Biochemist: The target is an acylphosphatase from Rhodocyclales: MPDHSKPATSLVLRVRGKVQGVGYRAAAQAEALRLGLQGWVRNRADGSVEALVAGSEEAVERFVEWSRSGPPAAKVAEVACSPAAEEAPAGPFGVRPTY

The starting minibinder is: SRSMLEEFQQQKKDFEDGKMDDDEAEDVFYIMVYIGEHVTKDLGLPDKYKEEYKRIFKGSKKEKRKFVAKNFDYYEKLLLKYVAQ

The two are predicted to dock like this:
Amino acid sequence: MPDHSKPATSLVLRVRGKVQGVGYRAAAQAEALRLGLQGWVRNRADGSVEALVAGSEEAVERFVEWSRSGPPAAKVAEVACSPAAEEAPAGPFGVRPTY
Amino acid sequence: SRSMLEEFQQQKKDFEDGKMDDDEAEDVFYIMVYIGEHVTKDLGLPDKYKEEYKRIFKGSKKEKRKFVAKNFDYYEKLLLKYVAQ
């Protein structure tokens, strides 16, 4: 097998609390890029932040742990994780429009 | 680190090409705050940048877009130095 033997892990996170308007999406993108993750982050109309993260099990776990705190201005009340129903897009971790 | 620089450089190109809506430009503003607070702290961000983005943090998307336009070159230089370490 060529170069990518390590199994991918893929999760959707829903982050609730004071998490919009505090730089959460930008920090999530920067953290995901630093960890080498693929996926995306977006605001949801209900005030939550939603993210798809895909990569090594270790990197995904580190992202989830970071997400419980977020950037300094965030006040995270809950992080709900679920299996991803969709494949992460190719390319660098991105920010999507509000859904 | 290098992936983060490359994404920032693409955002700069998209911004200069007029391809960013207000939400995207606001996200670049927050990326700049993250860079200044967490990524380049050992390189030192001059107080004037921190004073400015703290003042406009709760401001309009228009104010944030102006900060992004004004400071893209400086922040790219900071990231270049960071990656070169």
């Amino acid at each position: 097998m060529p170069d990518h033997s390590k199994p991918a892990t893929s999760l959707v996170l829903r982050v609730r609390g004071k998490v919009q308007g505090v730089g959460y999406r930008a920090a999530a993108q920067a953290e995901a890029l630093r960890l080498g993750l693929q996926g995306w982050v977006r605001n949801r109309a209900d005030g939550s932040v939603e993210a798809l993260v895909a990569g090594s099990e270790e990197a995904v776990e580190r992202f989830v742990e970071w997400s419980r705190s977020g950037p300094p201005a965030a006040k995270v009340a809950e992080v709900a994780c679920s299996p991803a129903a969709e494949e992460a897009p190719a390319g660098p971790f991105g920010v999507r429009p509000t859904y | 680190s290098r992936s983060m620089l490359e994404e920032f450089q693409q955002q700069k190109k998209d911004f200069e090409d007029g391809k960013m809506d207000d939400d995207e430009a606001e996200d670049v503003f927050y990326i700049m705050v993250y860079i200044g607070e967490h990524v380049t702290k050992d390189l030192g961000l001059p107080d004037k940048y921190k004073e400015e983005y703290k003042r406009i943090f709760k401001g309009s998307k228009k104010e944030k877009r102006k900060f992004v336009a004004k400071n893209f070159d400086y922040y790219e230089k900071l990231l270049l130095k960071y990656v070169a370490q």

Structural biologist: Every structure and binding effect discussed here is predicted by computation, not measured.

Biochemist: Would the Y34E candidate outcompete the starting binder for the target?

Structural biologist: No, it is predicted to lose. With either tyrosine or glutamate at this position in helix 2, the binder has no reliable placement on the target, so contacts cannot explain the difference. The starting design remains the current lead.

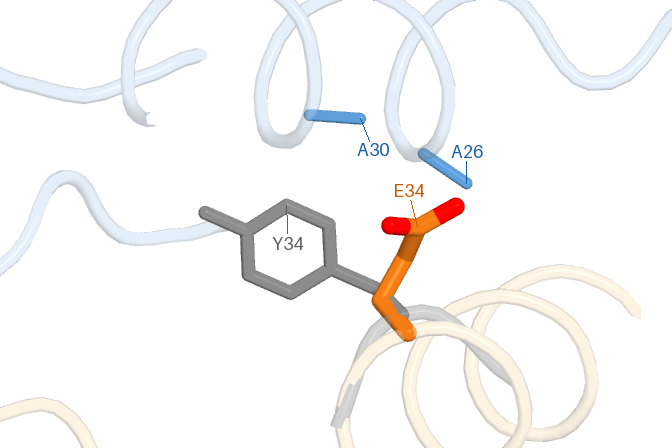
Y34E near target A26 and A30, with the old binder laid onto the new pose, the old side chain gray, the new one orange and target residues blue. These views use one predicted model apiece and draw its polar contacts as dashes; the text counts only contacts that most of the models share.

Biochemist: Does the F57S candidate bind less well than the current lead?

Structural biologist: No, it is predicted to bind better, and it becomes the lead. The binder now settles into a defined pose, yet its S57, in helix 3, makes no consistent contact with the target. Any benefit from removing the aromatic ring is presumably indirect.

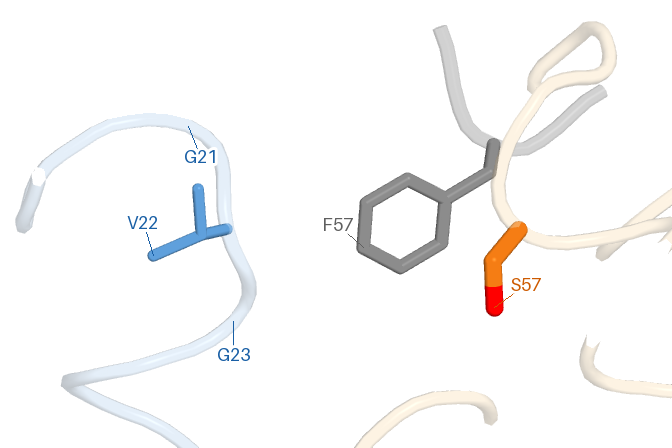
F57S, with target G21, V22 and G23.

Biochemist: Does adding D27P make binding tighter or looser?

Structural biologist: Much looser, in the prediction. Binder D27 only grazes target A26, but with proline the pose becomes uncertain. Proline lacks the backbone hydrogen that a helix needs for bonding, so it probably disrupts helix 2.

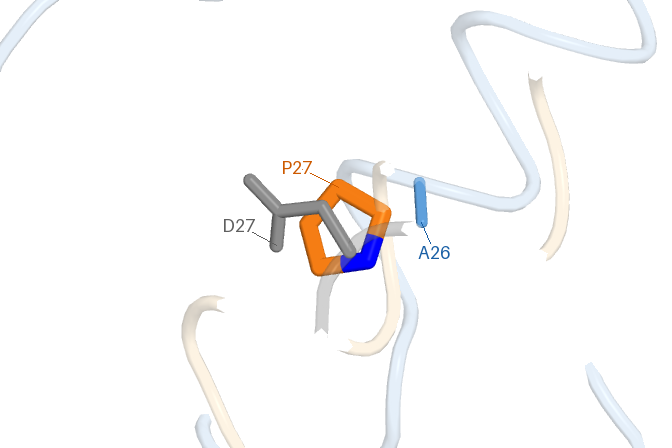
D27P, with target A26.

Biochemist: Does S1W strengthen binding?

Structural biologist: No, predicted binding gets far weaker. The serine at the binder's tip brushes target L33 and R34, whereas the tryptophan candidate has no dependable pose. The large ring may be hard to accommodate there.

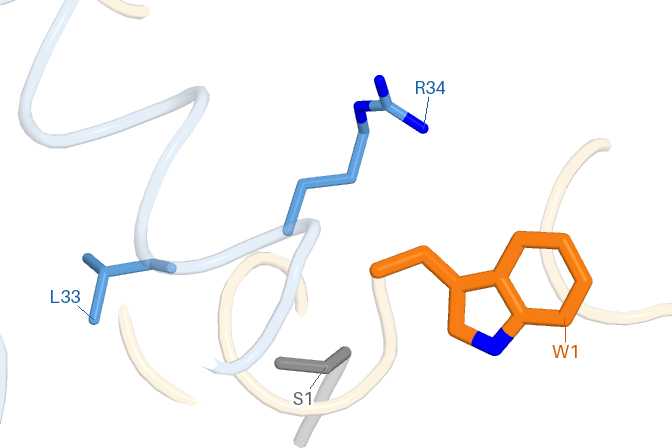
S1W, with target L33 and R34.

Biochemist: With F57S in place, is Y34E tolerated without loss of affinity?

Structural biologist: No, computed affinity falls sharply. In the current lead, binder Y34 lies against target A27, A30, E31 and R34, hydrogen bonding to the last two. With glutamate, no clear pose remains. Losing the ring likely costs that packing, and a negative charge may be unwelcome beside target E31.

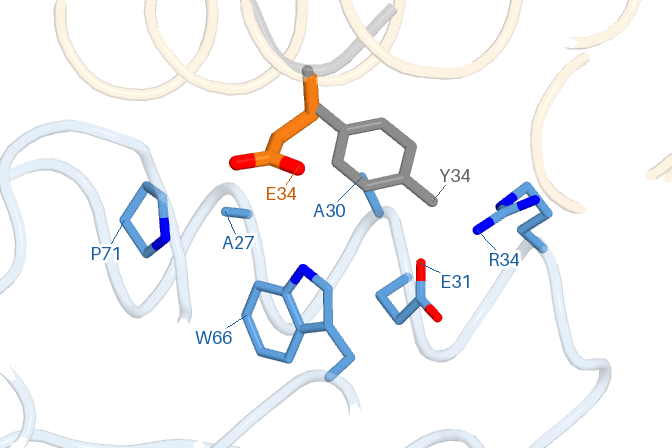
Y34E laid onto the earlier design's pose, with target residues including A27, A30, E31 and R34.

Biochemist: Is Y30S an improvement or a regression?

Structural biologist: A large predicted regression. Binder Y30, in helix 2, rests on the target loop at V22 and G23. Glycine leaves backbone exposed for a flat ring to cover. Serine is probably too short to do that, and the binder's placement becomes unreliable.

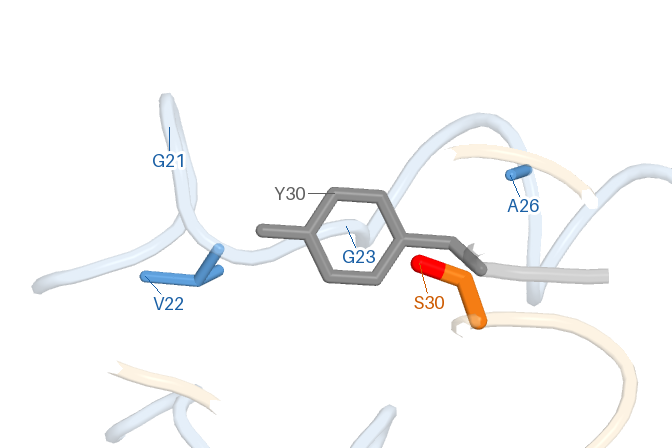
Y30S, with target G21, V22, G23 and A26.

Biochemist: Would E7F outcompete the current lead?

Structural biologist: Yes, by a wide predicted margin, so it joins F57S in the lead. In helix 1, the glutamate contacts target L33, while phenylalanine covers both L33 and Q29. Binder I31 also gains contact with target A30. A nonpolar ring plausibly suits the exposed leucine better than a charged group does.

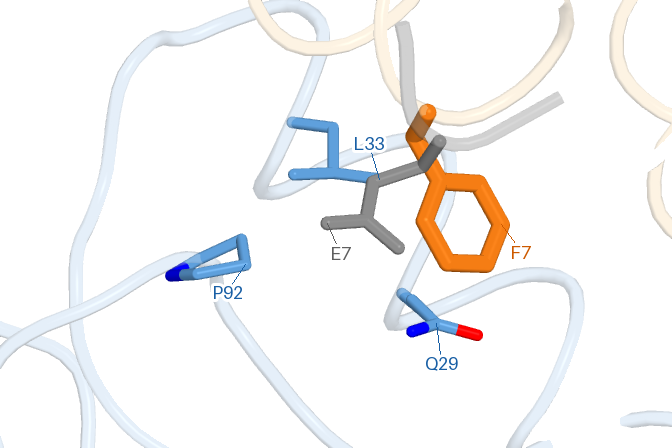
E7F, with target Q29, L33 and P92.

Biochemist: Does the M4V candidate bind less well than that lead?

Structural biologist: Yes, it is expected to bind less well. Binder M4, also in helix 1, reaches target A30, L33 and R34. Valine keeps the last two but misses A30. Its shorter reach and weaker preference for helices may both contribute.

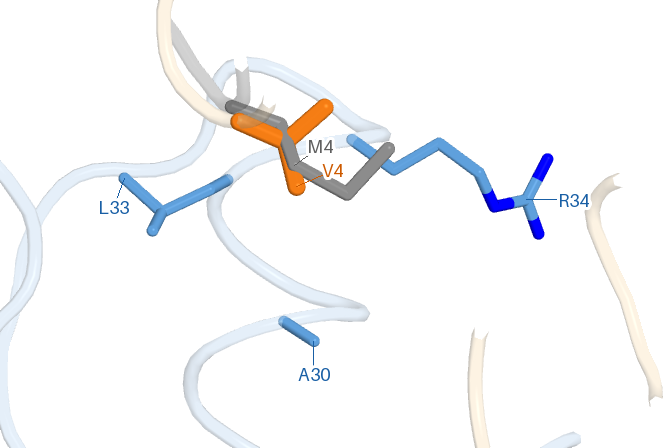
M4V, with target A30, L33 and R34.

Biochemist: Does the S1E swap give tighter or looser binding?

Structural biologist: Far looser, as modelled. Glutamate might seem a good partner for target R34, but like serine it only skims that residue and L33. The contacts do not explain the loss.

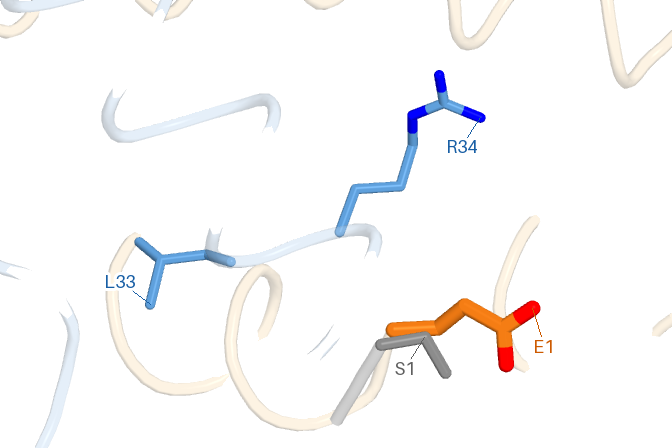
S1E, with target L33 and R34.

Biochemist: Does S3Q strengthen binding?

Structural biologist: Yes, it strengthens predicted binding and is carried forward. Both serine and glutamine at this helix 1 position make only glancing contact with target L33, so the reason is unclear.

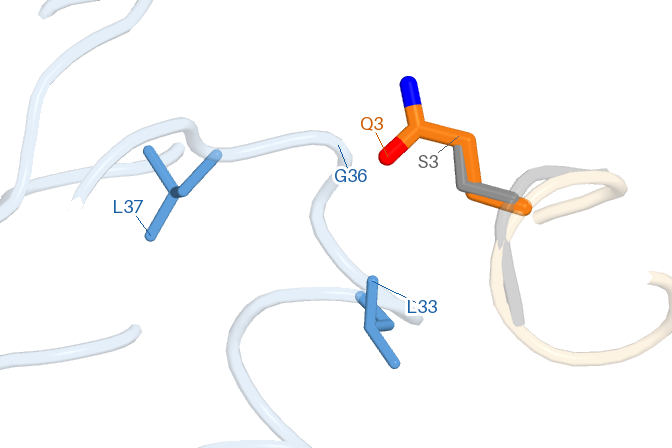
S3Q, with target L33, G36 and L37.

Biochemist: Is M4L tolerated without loss of affinity?

Structural biologist: Yes, and predicted affinity even improves greatly, making this the current lead. With Q3 present, binder M4 contacts only target L33 and R34. Leucine reaches A30 as well, and binder Q3 now sits firmly against target L33. Leucine is longer than valine and less flexible than methionine, which may help it fit this patch of the target's helix.

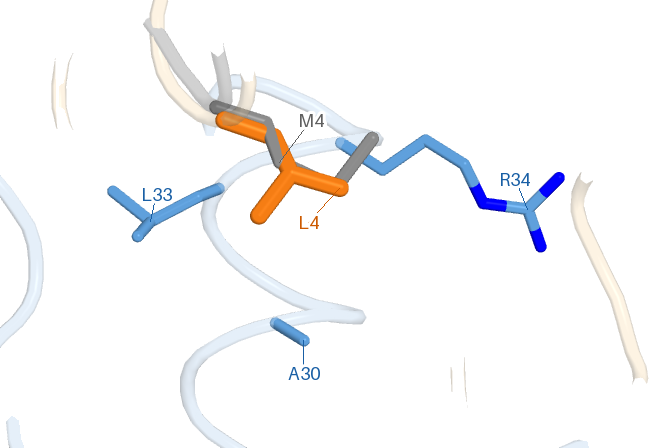
M4L, with target A30, L33 and R34.

Biochemist: Is Y30L an improvement or a regression over the current lead?

Structural biologist: A large regression, by prediction. Leucine keeps target G23 but trades V22 for A26. Elsewhere, binder Q3 gains target G36, while binder V33 loses target P72. Being hydrophobic is apparently not enough at position 30; the ring's shape may matter.

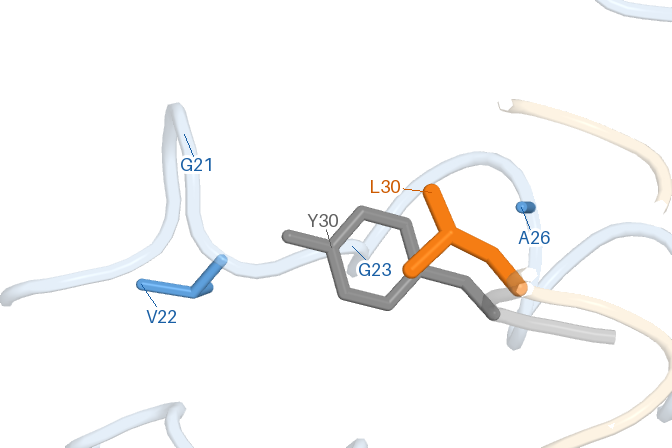
Y30L, with target G21, V22, G23 and A26.

Biochemist: Would D42T outcompete the current lead?

Structural biologist: Plausibly not; the predictions have them evenly matched, and aspartate stays. Binder D42, in helix 2, forms a salt bridge with target R34, which threonine hardly reaches. That bridge seems to add little, as is common for charge pairs exposed to water.

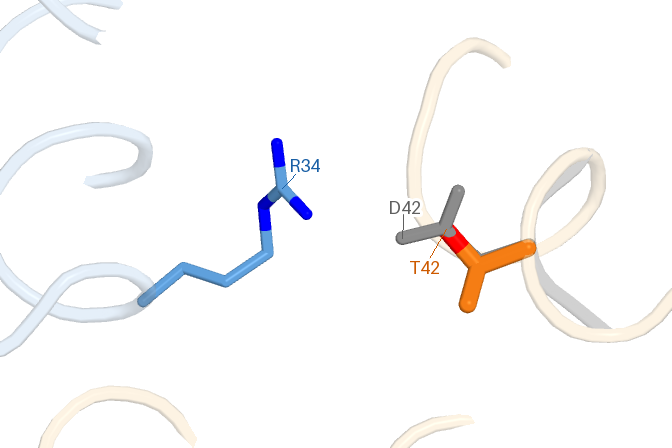
D42T, with target R34.

Biochemist: Does the Y30M candidate bind less well than the lead?

Structural biologist: Yes, its modelled binding is weaker. Methionine holds on to target G23 but lets go of V22. As with serine and leucine, a side chain without the ring appears unable to cover this loop as tyrosine does.

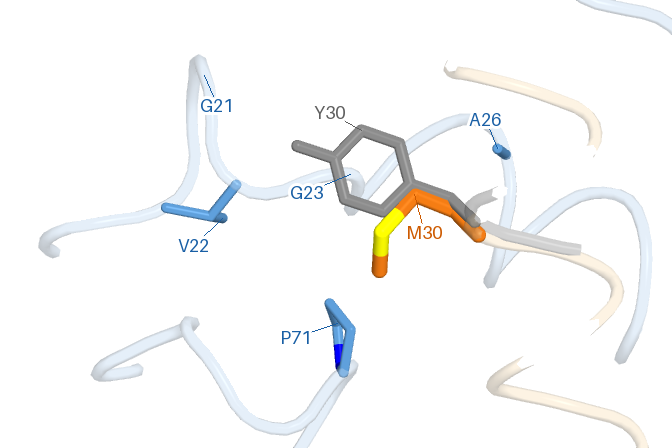
Y30M, with target G21, V22, G23, A26 and P71.

Biochemist: Does the L80K candidate bind more tightly or more loosely?

Structural biologist: Neither; it is expected to bind about as well, and the lead is unchanged. Neither side chain at this helix 4 position keeps contact with the target, which fits the lack of effect.

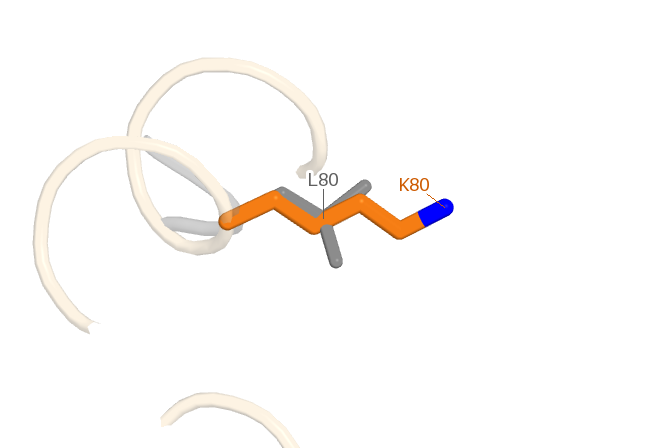
L80K, with no target residue close enough to be drawn.

Biochemist: Does Q3M strengthen binding?

Structural biologist: No, predicted binding stays about the same, so glutamine remains. Methionine keeps the contact with target L33 and adds one with P92, but touching more of the target brings no evident benefit here.

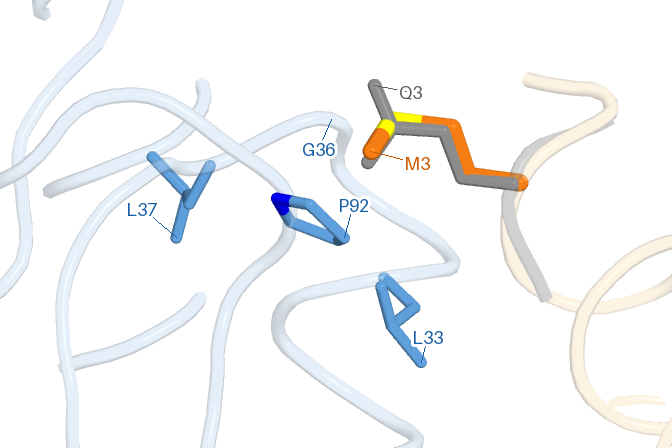
Q3M, with target L33, G36, L37 and P92.

Biochemist: Which candidate ranks highest overall?

Structural biologist: The one carrying S3Q, M4L, E7F and F57S. It has a well-defined modelled interface and is predicted to bind far better than the start.

Its sequence is: SRQLLEFFQQQKKDFEDGKMDDDEAEDVFYIMVYIGEHVTKDLGLPDKYKEEYKRISKGSKKEKRKFVAKNFDYYEKLLLKYVAQ

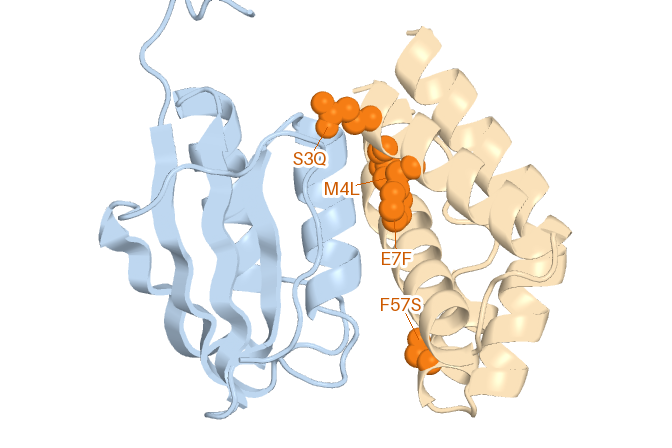
The whole final complex, with the target pale blue, the binder pale orange and side chains that differ from the start as orange spheres.

Biochemist: What does this target want from a binder?

Structural biologist: The predictions favor nonpolar side chains against the target helix bearing Q29, A30, L33 and R34. Binder helix 1 supplies them through phenylalanine at position 7 and leucine at 4, with either glutamine or methionine alongside at 3.

On binder helix 2, they favor tyrosine at 30, covering target V22 and G23, and at 34, where it combines packing with hydrogen bonds to target E31 and R34. Around these, binder I31 meets target A26 and A30, binder V33 and E37 meet target P72, and binder H38 meets target W66. Binder Y82 in helix 4 also leans on target R34, though no swap tests these supporting positions. The salt bridge from binder D42 looks dispensable, while serine is preferred to phenylalanine at 57 despite making no lasting contact.

The predictions argue against giving up either tyrosine in helix 2, putting proline at 27 or shortening position 4 to valine. They also disfavor tryptophan or glutamate in place of binder S1, whose backbone hydrogen bonds to that of target R34 in the final model.